The surface this nanobody covered on the tRNA-intron lyase from Pleistophoridae spans part of a helix, neighbouring loops and several strands, mixing aromatic rings with polar groups and exposed backbone. The structures and outcomes here were all computed, so every effect on binding is a prediction rather than a laboratory result.

Target sequence, possibly a single domain: MNHQKKLIRIKSYLTAAGYEISDGIKYGTDLLIYTHDKNKVHAKYACLAYDKQSYLSVVAVQRVVNGAGKILIFGDVKDDEVVFWRVERLSKRNEGDRMSGDNGG

Starting nanobody: QVQLQESGGGLVQAGGSLRLSCKASGIRLRYREMTWYRQAPGKERELVALISPLGLTETVDSVKGRFTISRDNVQNTVYLEMNNLKPEDTAVYYCNAGRPNSSGEYWGQGTQVTVSS

Predicted starting complex, target first:
């Protein structure tokens, strides 16, 4: 599934679940996700639709996102279901960590 | 009519395990922020664990590593797996179904968990 089709599916899921969303371009992500009224609070999550992003690009985005007090997550579509996971703390020492969309934990 | 039914509470010895269930009717739990709370006698109700519609979980530090929240969308049920139970875990446990950015939460009636030393 291409990135734009994934993003459509992710947006549809988020709105059905009652989240407010806006674009995340300011943070290098696809979406911002609000857990309360977006006119009253800052977004809690910044979301990338998973597209096999490189380790270094994820580290760069994570720094911007975490610096703004937000949590970076991936969204994907697996077996026709929308799924999400947190990007764990990344460091250069752990370059093999957290780069795949298949992280179960 | 929306109903949340907790079950699985009871008396257990310290170090033991219990699994609480919260089965819903009248709503789909898939799109809900599901939270387990507990209230011990004379204390305020406190958050124990939650699972969001994103499938992301949070647990309070006092139970981290011992309690696990999960959701089964097919059975429309949320679980709290409680391991290595301590007397301090003794409380009535409540299931709560909420939504991000909106009002209209639902509560179960609670299930008693008693951990003896």
């Amino acid at each position: 599934m291409n990135h734009q089709k994934k993003l459509i599916r992710i947006k549809s899921y988020l709105t059905a679940a009652g989240y407010e969303i806006s674009d995340g371009i300011k943070y290098g992500t696809d979406l911002l996700i609000y857990t309360h009224d977006k006119n009253k609070v800052h977004a809690k999550y910044a979301c990338l639709a998973y597209d096999k992003q490189s380790y270094l690009s994820v580290v760069a985005v994570q720094r911007v996102v975490n610096g703004a007090g937000k949590i970076l997550i991936f969204g994907d579509v697996k077996d026709d279901e929308v799924v999400f996971w947190r990007v764990e703390r990344l460091s250069k020492r752990n370059e093999g960590d957290r780069m795949s969309g298949d992280n179960g934990g | 009519q929306v109903q949340l039914q907790e079950s699985g509470g009871g008396l257990v010895q310290a170090g033991g395990s219990l699994r609480l269930s919260c089965k819903a009717s009248g709503i789909r739990l898939r799109y809900r922020e599901m939270t387990w709370y507990r209230q011990a006698p004379g204390k305020e109700r406190e958050l124990v664990a939650l699972i969001s519609p994103l499938g992301l979980t949070e647990t309070v530090d006092s139970v981290k590593g011992r309690f696990t929240i999960s959701r089964d969308n097919v059975q429309n049920t949320v679980y709290l797996e409680m391991n290595n139970l301590k007397p301090e875990d003794t409380a009535v446990y409540y299931c709560n179904a909420g939504r991000p950015n909106s009002s209209g939460e639902y509560w179960g009636q609670g299930t008693q968990v008693t951990v003896s030393s």

Residues are numbered sequentially along each chain, not by an antibody scheme. Each trial edited the working design, the best so far, and was compared with it.

The first trial was Leu56Gly/Arg99Leu. The binder's Leu56, in CDR2, lay against target Tyr45, Trp85 and Arg86, while Arg99, in CDR3, hydrogen-bonded to the target's Ala16 backbone. The modelled interface deteriorated sharply, leaving no reliable pose. Glycine offers no side chain to pack and leucine's cannot hydrogen-bond, so either edit could have been responsible.

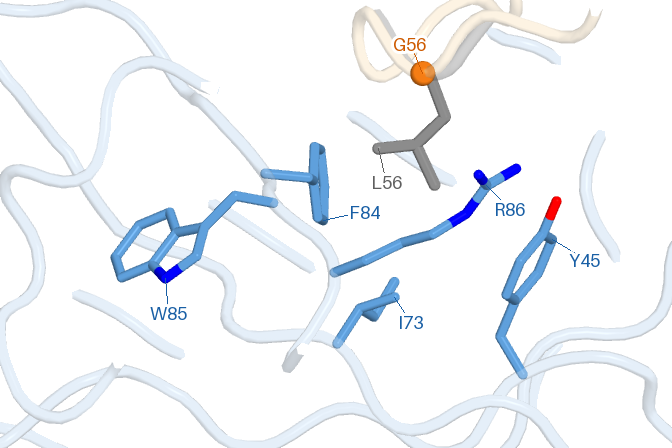
Leu56Gly laid onto the earlier pose near target Tyr45, Trp85 and Arg86, with the old side chain gray, the new one orange and target residues blue. Throughout, dashed lines are the polar contacts of just the one model drawn; the discussion ignores those that don't recur across predictions.

Next came Arg30Met/Asn101Arg. In CDR1, Arg30 touched target Tyr13 and formed a salt bridge with Glu81; in CDR3, Asn101 hydrogen-bonded along the target backbone from Tyr34 to Asp37. The pair was predicted to be harmless but no better, and was not kept. Met30 stayed on Tyr13, while Arg101 bonded to the target's Gly18 backbone and paired with Glu20. New contacts may have offset the lost ones.

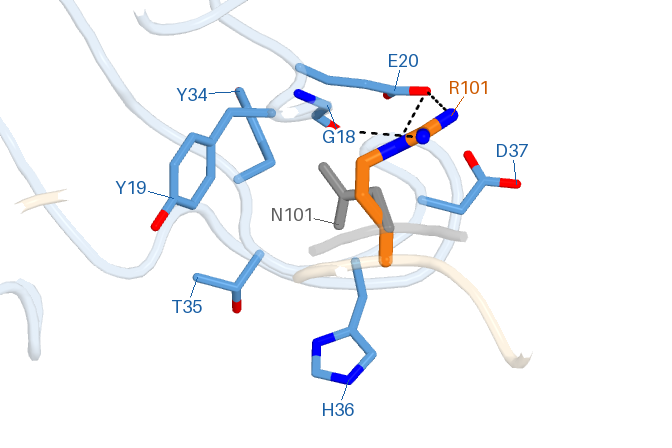
Asn101Arg beside target Gly18, Glu20 and His36.

Ser52Gly/Leu54Val changed CDR2, where Ser52 grazed target Tyr19 and Leu54 nestled among Tyr19, Tyr45 and Phe84. The modelled interaction got much weaker, and no dependable pose emerged. Valine may be too short to reach those rings, though glycine could also have loosened the loop.

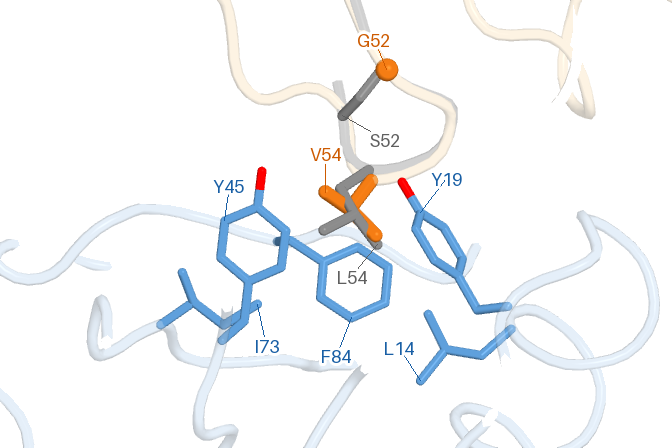
Leu54Val and Ser52Gly near target Tyr19, Tyr45 and Phe84.

Gly98Arg added a side chain at a CDR3 position with no consistent target contact. The modelled interface improved, and this became the working design. Arg98 hydrogen-bonded to target His36, suggesting that a long polar side chain could usefully reach that loop. Nearby contacts shifted too: binder Leu56 gained target Ile73, while Pro53 eased off Ala17 and Asn101 off Thr35.

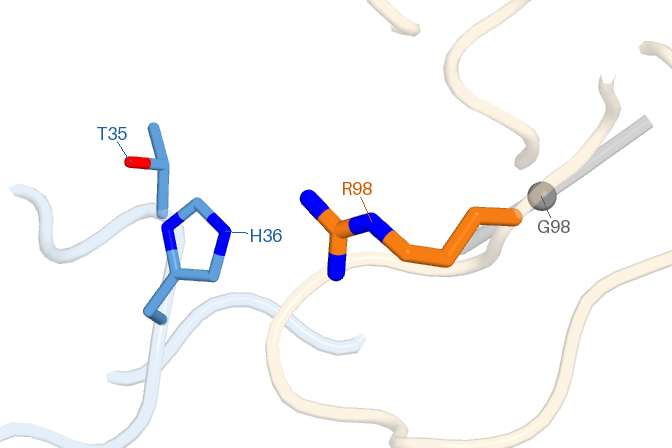
Gly98Arg with target Thr35 and His36.

In Pro53Leu/Asn101Trp, the outgoing CDR2 proline had rested on target Tyr19 and bonded through its backbone to Tyr13, and the asparagine had bonded to the backbone around target His36. The combination was predicted to be very harmful, with no trustworthy pose. Losing proline's rigidity or introducing tryptophan's bulk might each explain it.

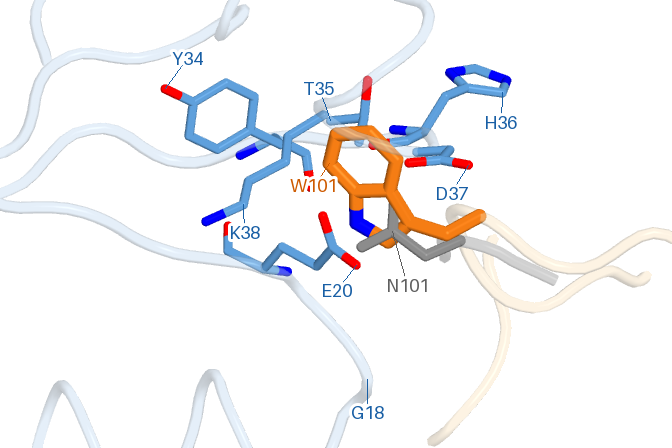
Asn101Trp laid onto the earlier pose near target Glu20, Thr35 and His36.

Asn101Ile then replaced that same backbone-bonding asparagine on its own. The modelled interaction stayed about as strong, so the working design stood. Ile101 packed against target Tyr19, Glu20, Thr35 and His36, apparently making up for the lost hydrogen bonds with nonpolar contact.

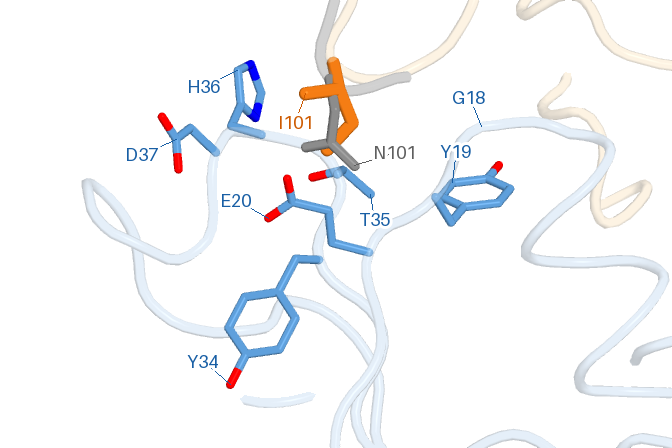
Asn101Ile among target Tyr19, Glu20, Thr35 and His36.

Leu56Phe/Gly104Glu altered the leucine lying on target Tyr45, Ile73 and Trp85, and a CDR3 glycine with no regular contact. The modelled interaction got stronger, and both edits were carried forward. Phe56 spread onto target Phe84 and Arg86 as well, while Glu104 found no steady partner. Binder Arg30 regained Tyr13 and Glu81, and Thr57 lost a backbone bond to Arg86. A broader ring suits this largely hydrophobic patch, but neither edit was tested alone.

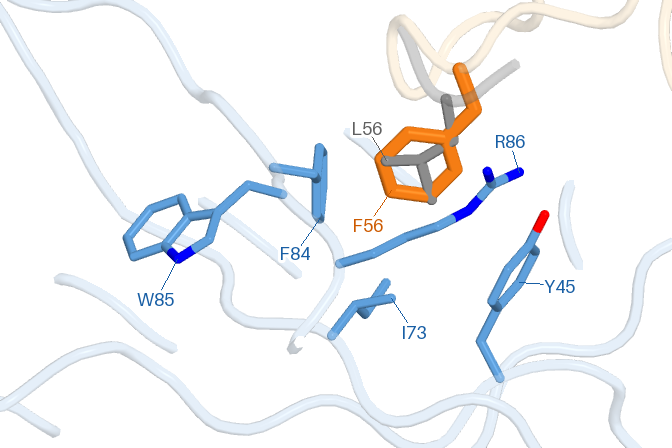
Leu56Phe against target Tyr45, Ile73, Phe84, Trp85 and Arg86.

Pro53Met/Asn101Asp followed. Pro53 was touching target Tyr13, Ala17 and Tyr19, while Asn101 sat on His36 and bonded to the Gly18 and Asp37 backbone. The modelled interface deteriorated badly. Met53 preserved proline's contacts, but Asp101 only brushed target Gly18 and His36, and CDR1 lost contact with Glu81 and Ala16. Aspartate cannot donate hydrogen bonds as asparagine does and may be repelled by target Glu20, although methionine could share the blame.

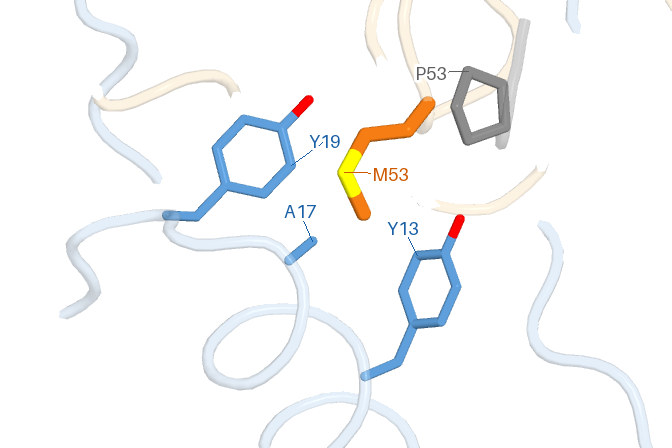
Pro53Met beside target Tyr13, Ala17 and Tyr19.

Leu54Gly/Phe56Gln replaced the CDR2 side chains that together covered target Tyr19, Tyr45, Ile73, Phe84, Trp85 and Arg86. The modelled interaction became far weaker, and the binder could not be placed with confidence. Removing one hydrophobic side chain and making the other polar probably left too little to cover those rings.

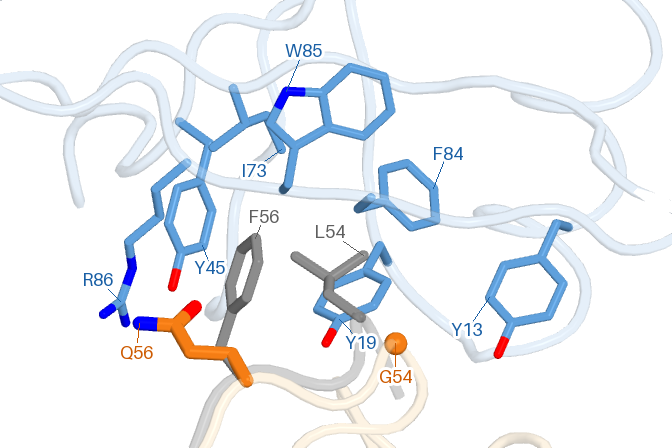
Phe56Gln and Leu54Gly laid onto the earlier pose near target Tyr19, Tyr45 and Phe84.

Ser52Asn enlarged the serine that skimmed target Tyr19. It was predicted to be harmless, without a gain, and was set aside. Asn52 made only glancing contact with target Tyr19 and Tyr45, so this position probably contributed little directly.

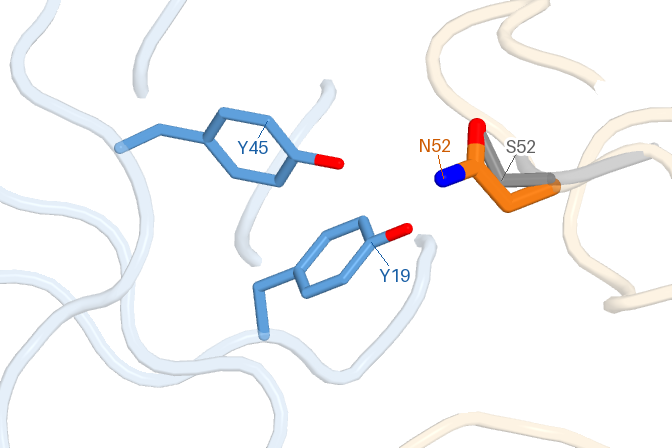
Ser52Asn near target Tyr19 and Tyr45.

Arg32Phe/Asn101Ile combined a CDR1 position lacking steady contact with the asparagine bonded to the target's Gly18 and Asp37 backbone. Together they were predicted to be helpful, and both entered the working design. Ile101 again settled on target Tyr19, Glu20, Thr35 and His36, while Phe32 had no lasting contact. Since isoleucine alone had been neutral in an earlier design, the contacts do not explain the gain; an indirect effect of Phe32 or the changed background is possible.

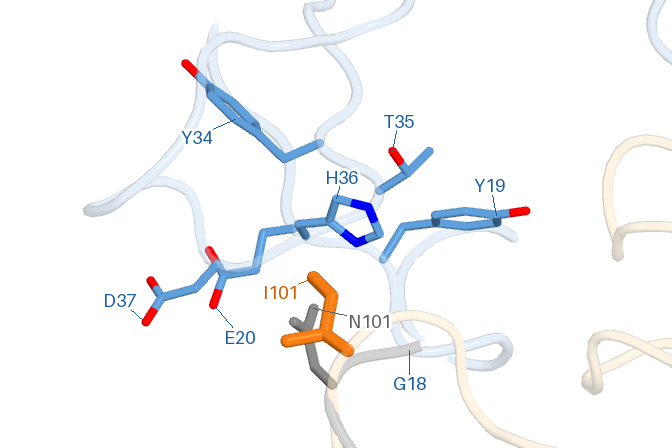
Asn101Ile next to target Tyr19, Glu20, Thr35 and His36.

Pro53Gln/Pro100Glu exchanged prolines in CDR2 and CDR3. Both leaned on target Tyr19, and Pro53 also met Tyr13 and Ala17. The modelled interface deteriorated greatly. Yet Gln53 added hydrogen bonds to target Ala17 and Tyr19, and Glu100 left Tyr19 to bond with His36. The new bonds evidently did not compensate, perhaps because the prolines had held their loops in shape.

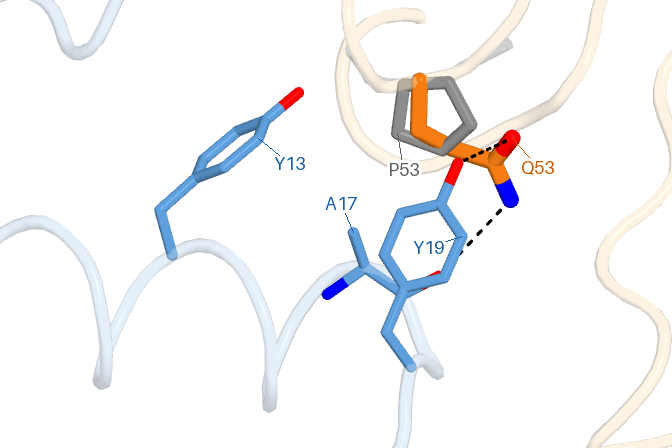
Pro53Gln with target Tyr13, Ala17 and Tyr19.

Arg99Asn shortened the side chain that bonded to the target's Ala16 backbone. This single edit made the modelled interaction much weaker. Asn99 merely grazed target Ala17 and Gly18. Asparagine can donate hydrogen bonds too, so arginine's reach, and possibly its positive charge near the helix end, seems to have mattered.

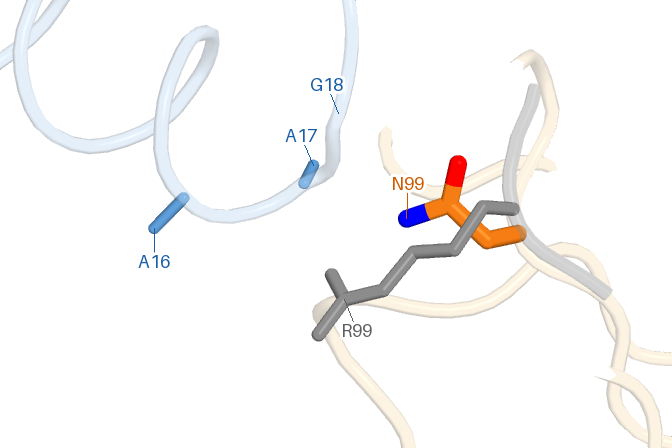
Arg99Asn near target Ala16, Ala17 and Gly18.

Tyr31Leu/Leu54Thr changed the CDR1 ring lying across target Tyr13, Ala16 and Ala17, and the leucine among target Tyr19, Tyr45 and Phe84. The result was predicted to be severely harmful, with no credible pose. As in every trial that shrank Leu54, lost packing was a plausible cause, but the accompanying edit could also have contributed.

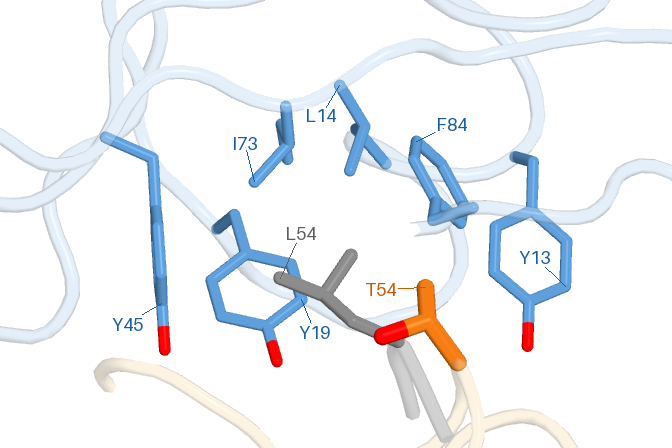
Leu54Thr laid onto the earlier pose among target Tyr19, Tyr45 and Phe84.

Pro53Val/Arg99Ser revisited the proline on target Tyr13, Ala17 and Tyr19 and the arginine bonded to Ala16. The modelled interface deteriorated markedly. Val53 held Tyr13 and Tyr19 but lost Ala17, and Ser99 had no stable contact. Shortening Arg99 had already been costly alone, so it may account for much of this result.

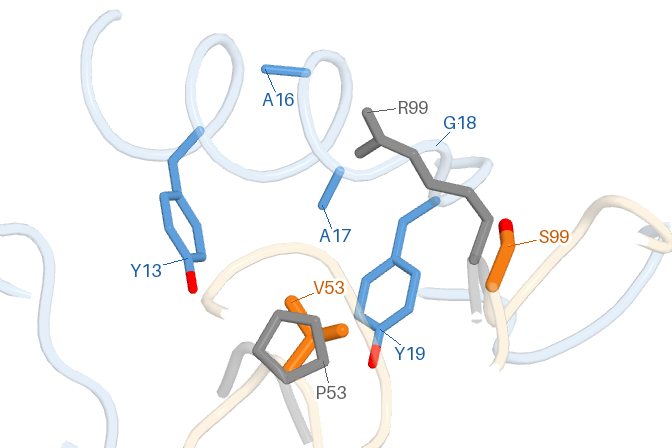
Pro53Val and Arg99Ser beside target Tyr13, Ala16, Ala17 and Tyr19.

Ile101Glu put a charge where isoleucine had packed on target Tyr19, Glu20, Thr35 and His36. The modelled interaction got weaker. Glu101 touched target Gly18 and His36 but sat close to Glu20, suggesting repulsion between like charges on top of lost packing.

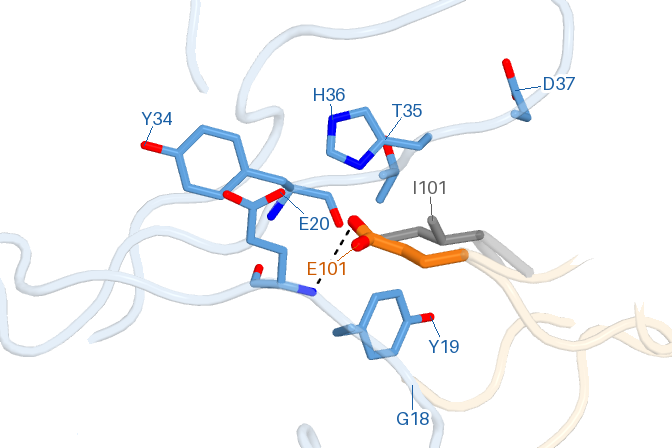
Ile101Glu near target Gly18, Glu20 and His36.

Phe56Tyr/Ile101Asp added a hydroxyl to the ring spanning target Tyr45, Ile73 and Phe84 to Arg86, and replaced the isoleucine beside target Glu20 and His36. The pair was predicted to be highly harmful, and the pose shifted. Tyr56 scarcely reached Tyr45 and Arg86, and Asp101 only skimmed Gly18. Another acid near Glu20 fits the earlier losses, so the hydroxyl's own effect remained unknown.

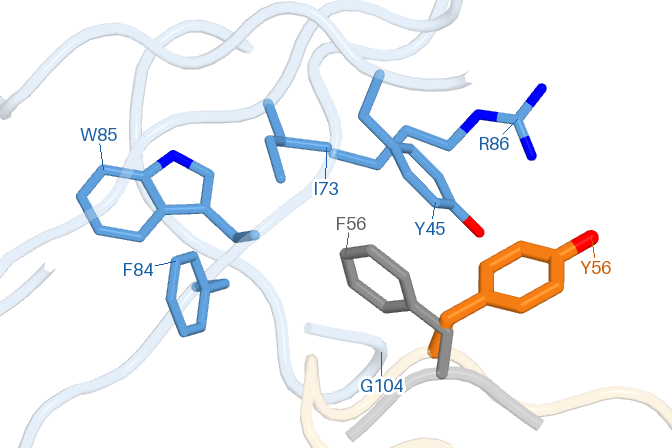
Phe56Tyr near target Tyr45, Phe84 and Arg86.

The best design overall carried Arg32Phe/Leu56Phe/Gly98Arg/Asn101Ile/Gly104Glu. Its modelled interaction was far stronger than the starting nanobody's, and its interface was predicted with confidence.

Final nanobody: QVQLQESGGGLVQAGGSLRLSCKASGIRLRYFEMTWYRQAPGKERELVALISPLGFTETVDSVKGRFTISRDNVQNTVYLEMNNLKPEDTAVYYCNARRPISSEEYWGQGTQVTVSS

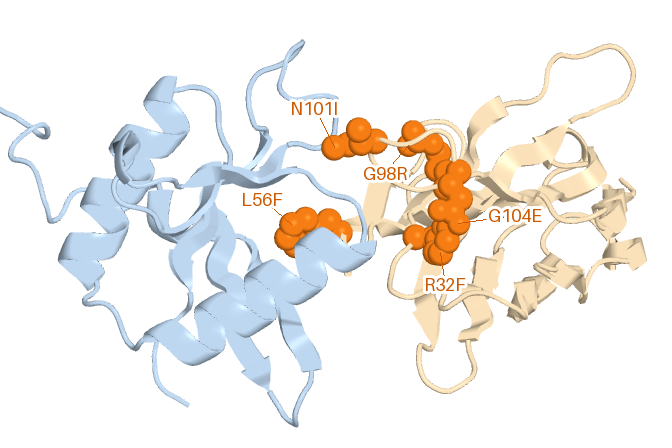
The whole final complex, with the target pale blue, the binder pale orange and side chains that differ from the start as orange spheres.

On this target, the predictions favor hydrophobic cover from CDR2: leucine at binder position 54 among target Tyr19, Tyr45 and Phe84, and phenylalanine at 56 across Tyr45, Ile73 and Phe84 to Arg86. Along the target helix, they favor the binder's long Arg99 reaching the Ala16 backbone, with Tyr31 lying alongside and Arg30's backbone bonding to Tyr13. Binder Pro53 and Pro100 look worth keeping against target Tyr19, though they, like Tyr31, Leu54 and Phe56, were only tested in paired edits. Arginine at 98 was predicted to help, even though its bond to target His36 was not among the final design's main contacts.

Binder position 101 was more flexible, accommodating isoleucine, asparagine or arginine beside target Glu20 and His36. The predictions argue against an acid there, a short side chain at 99, and small or polar replacements for the hydrophobic pair at 54 and 56.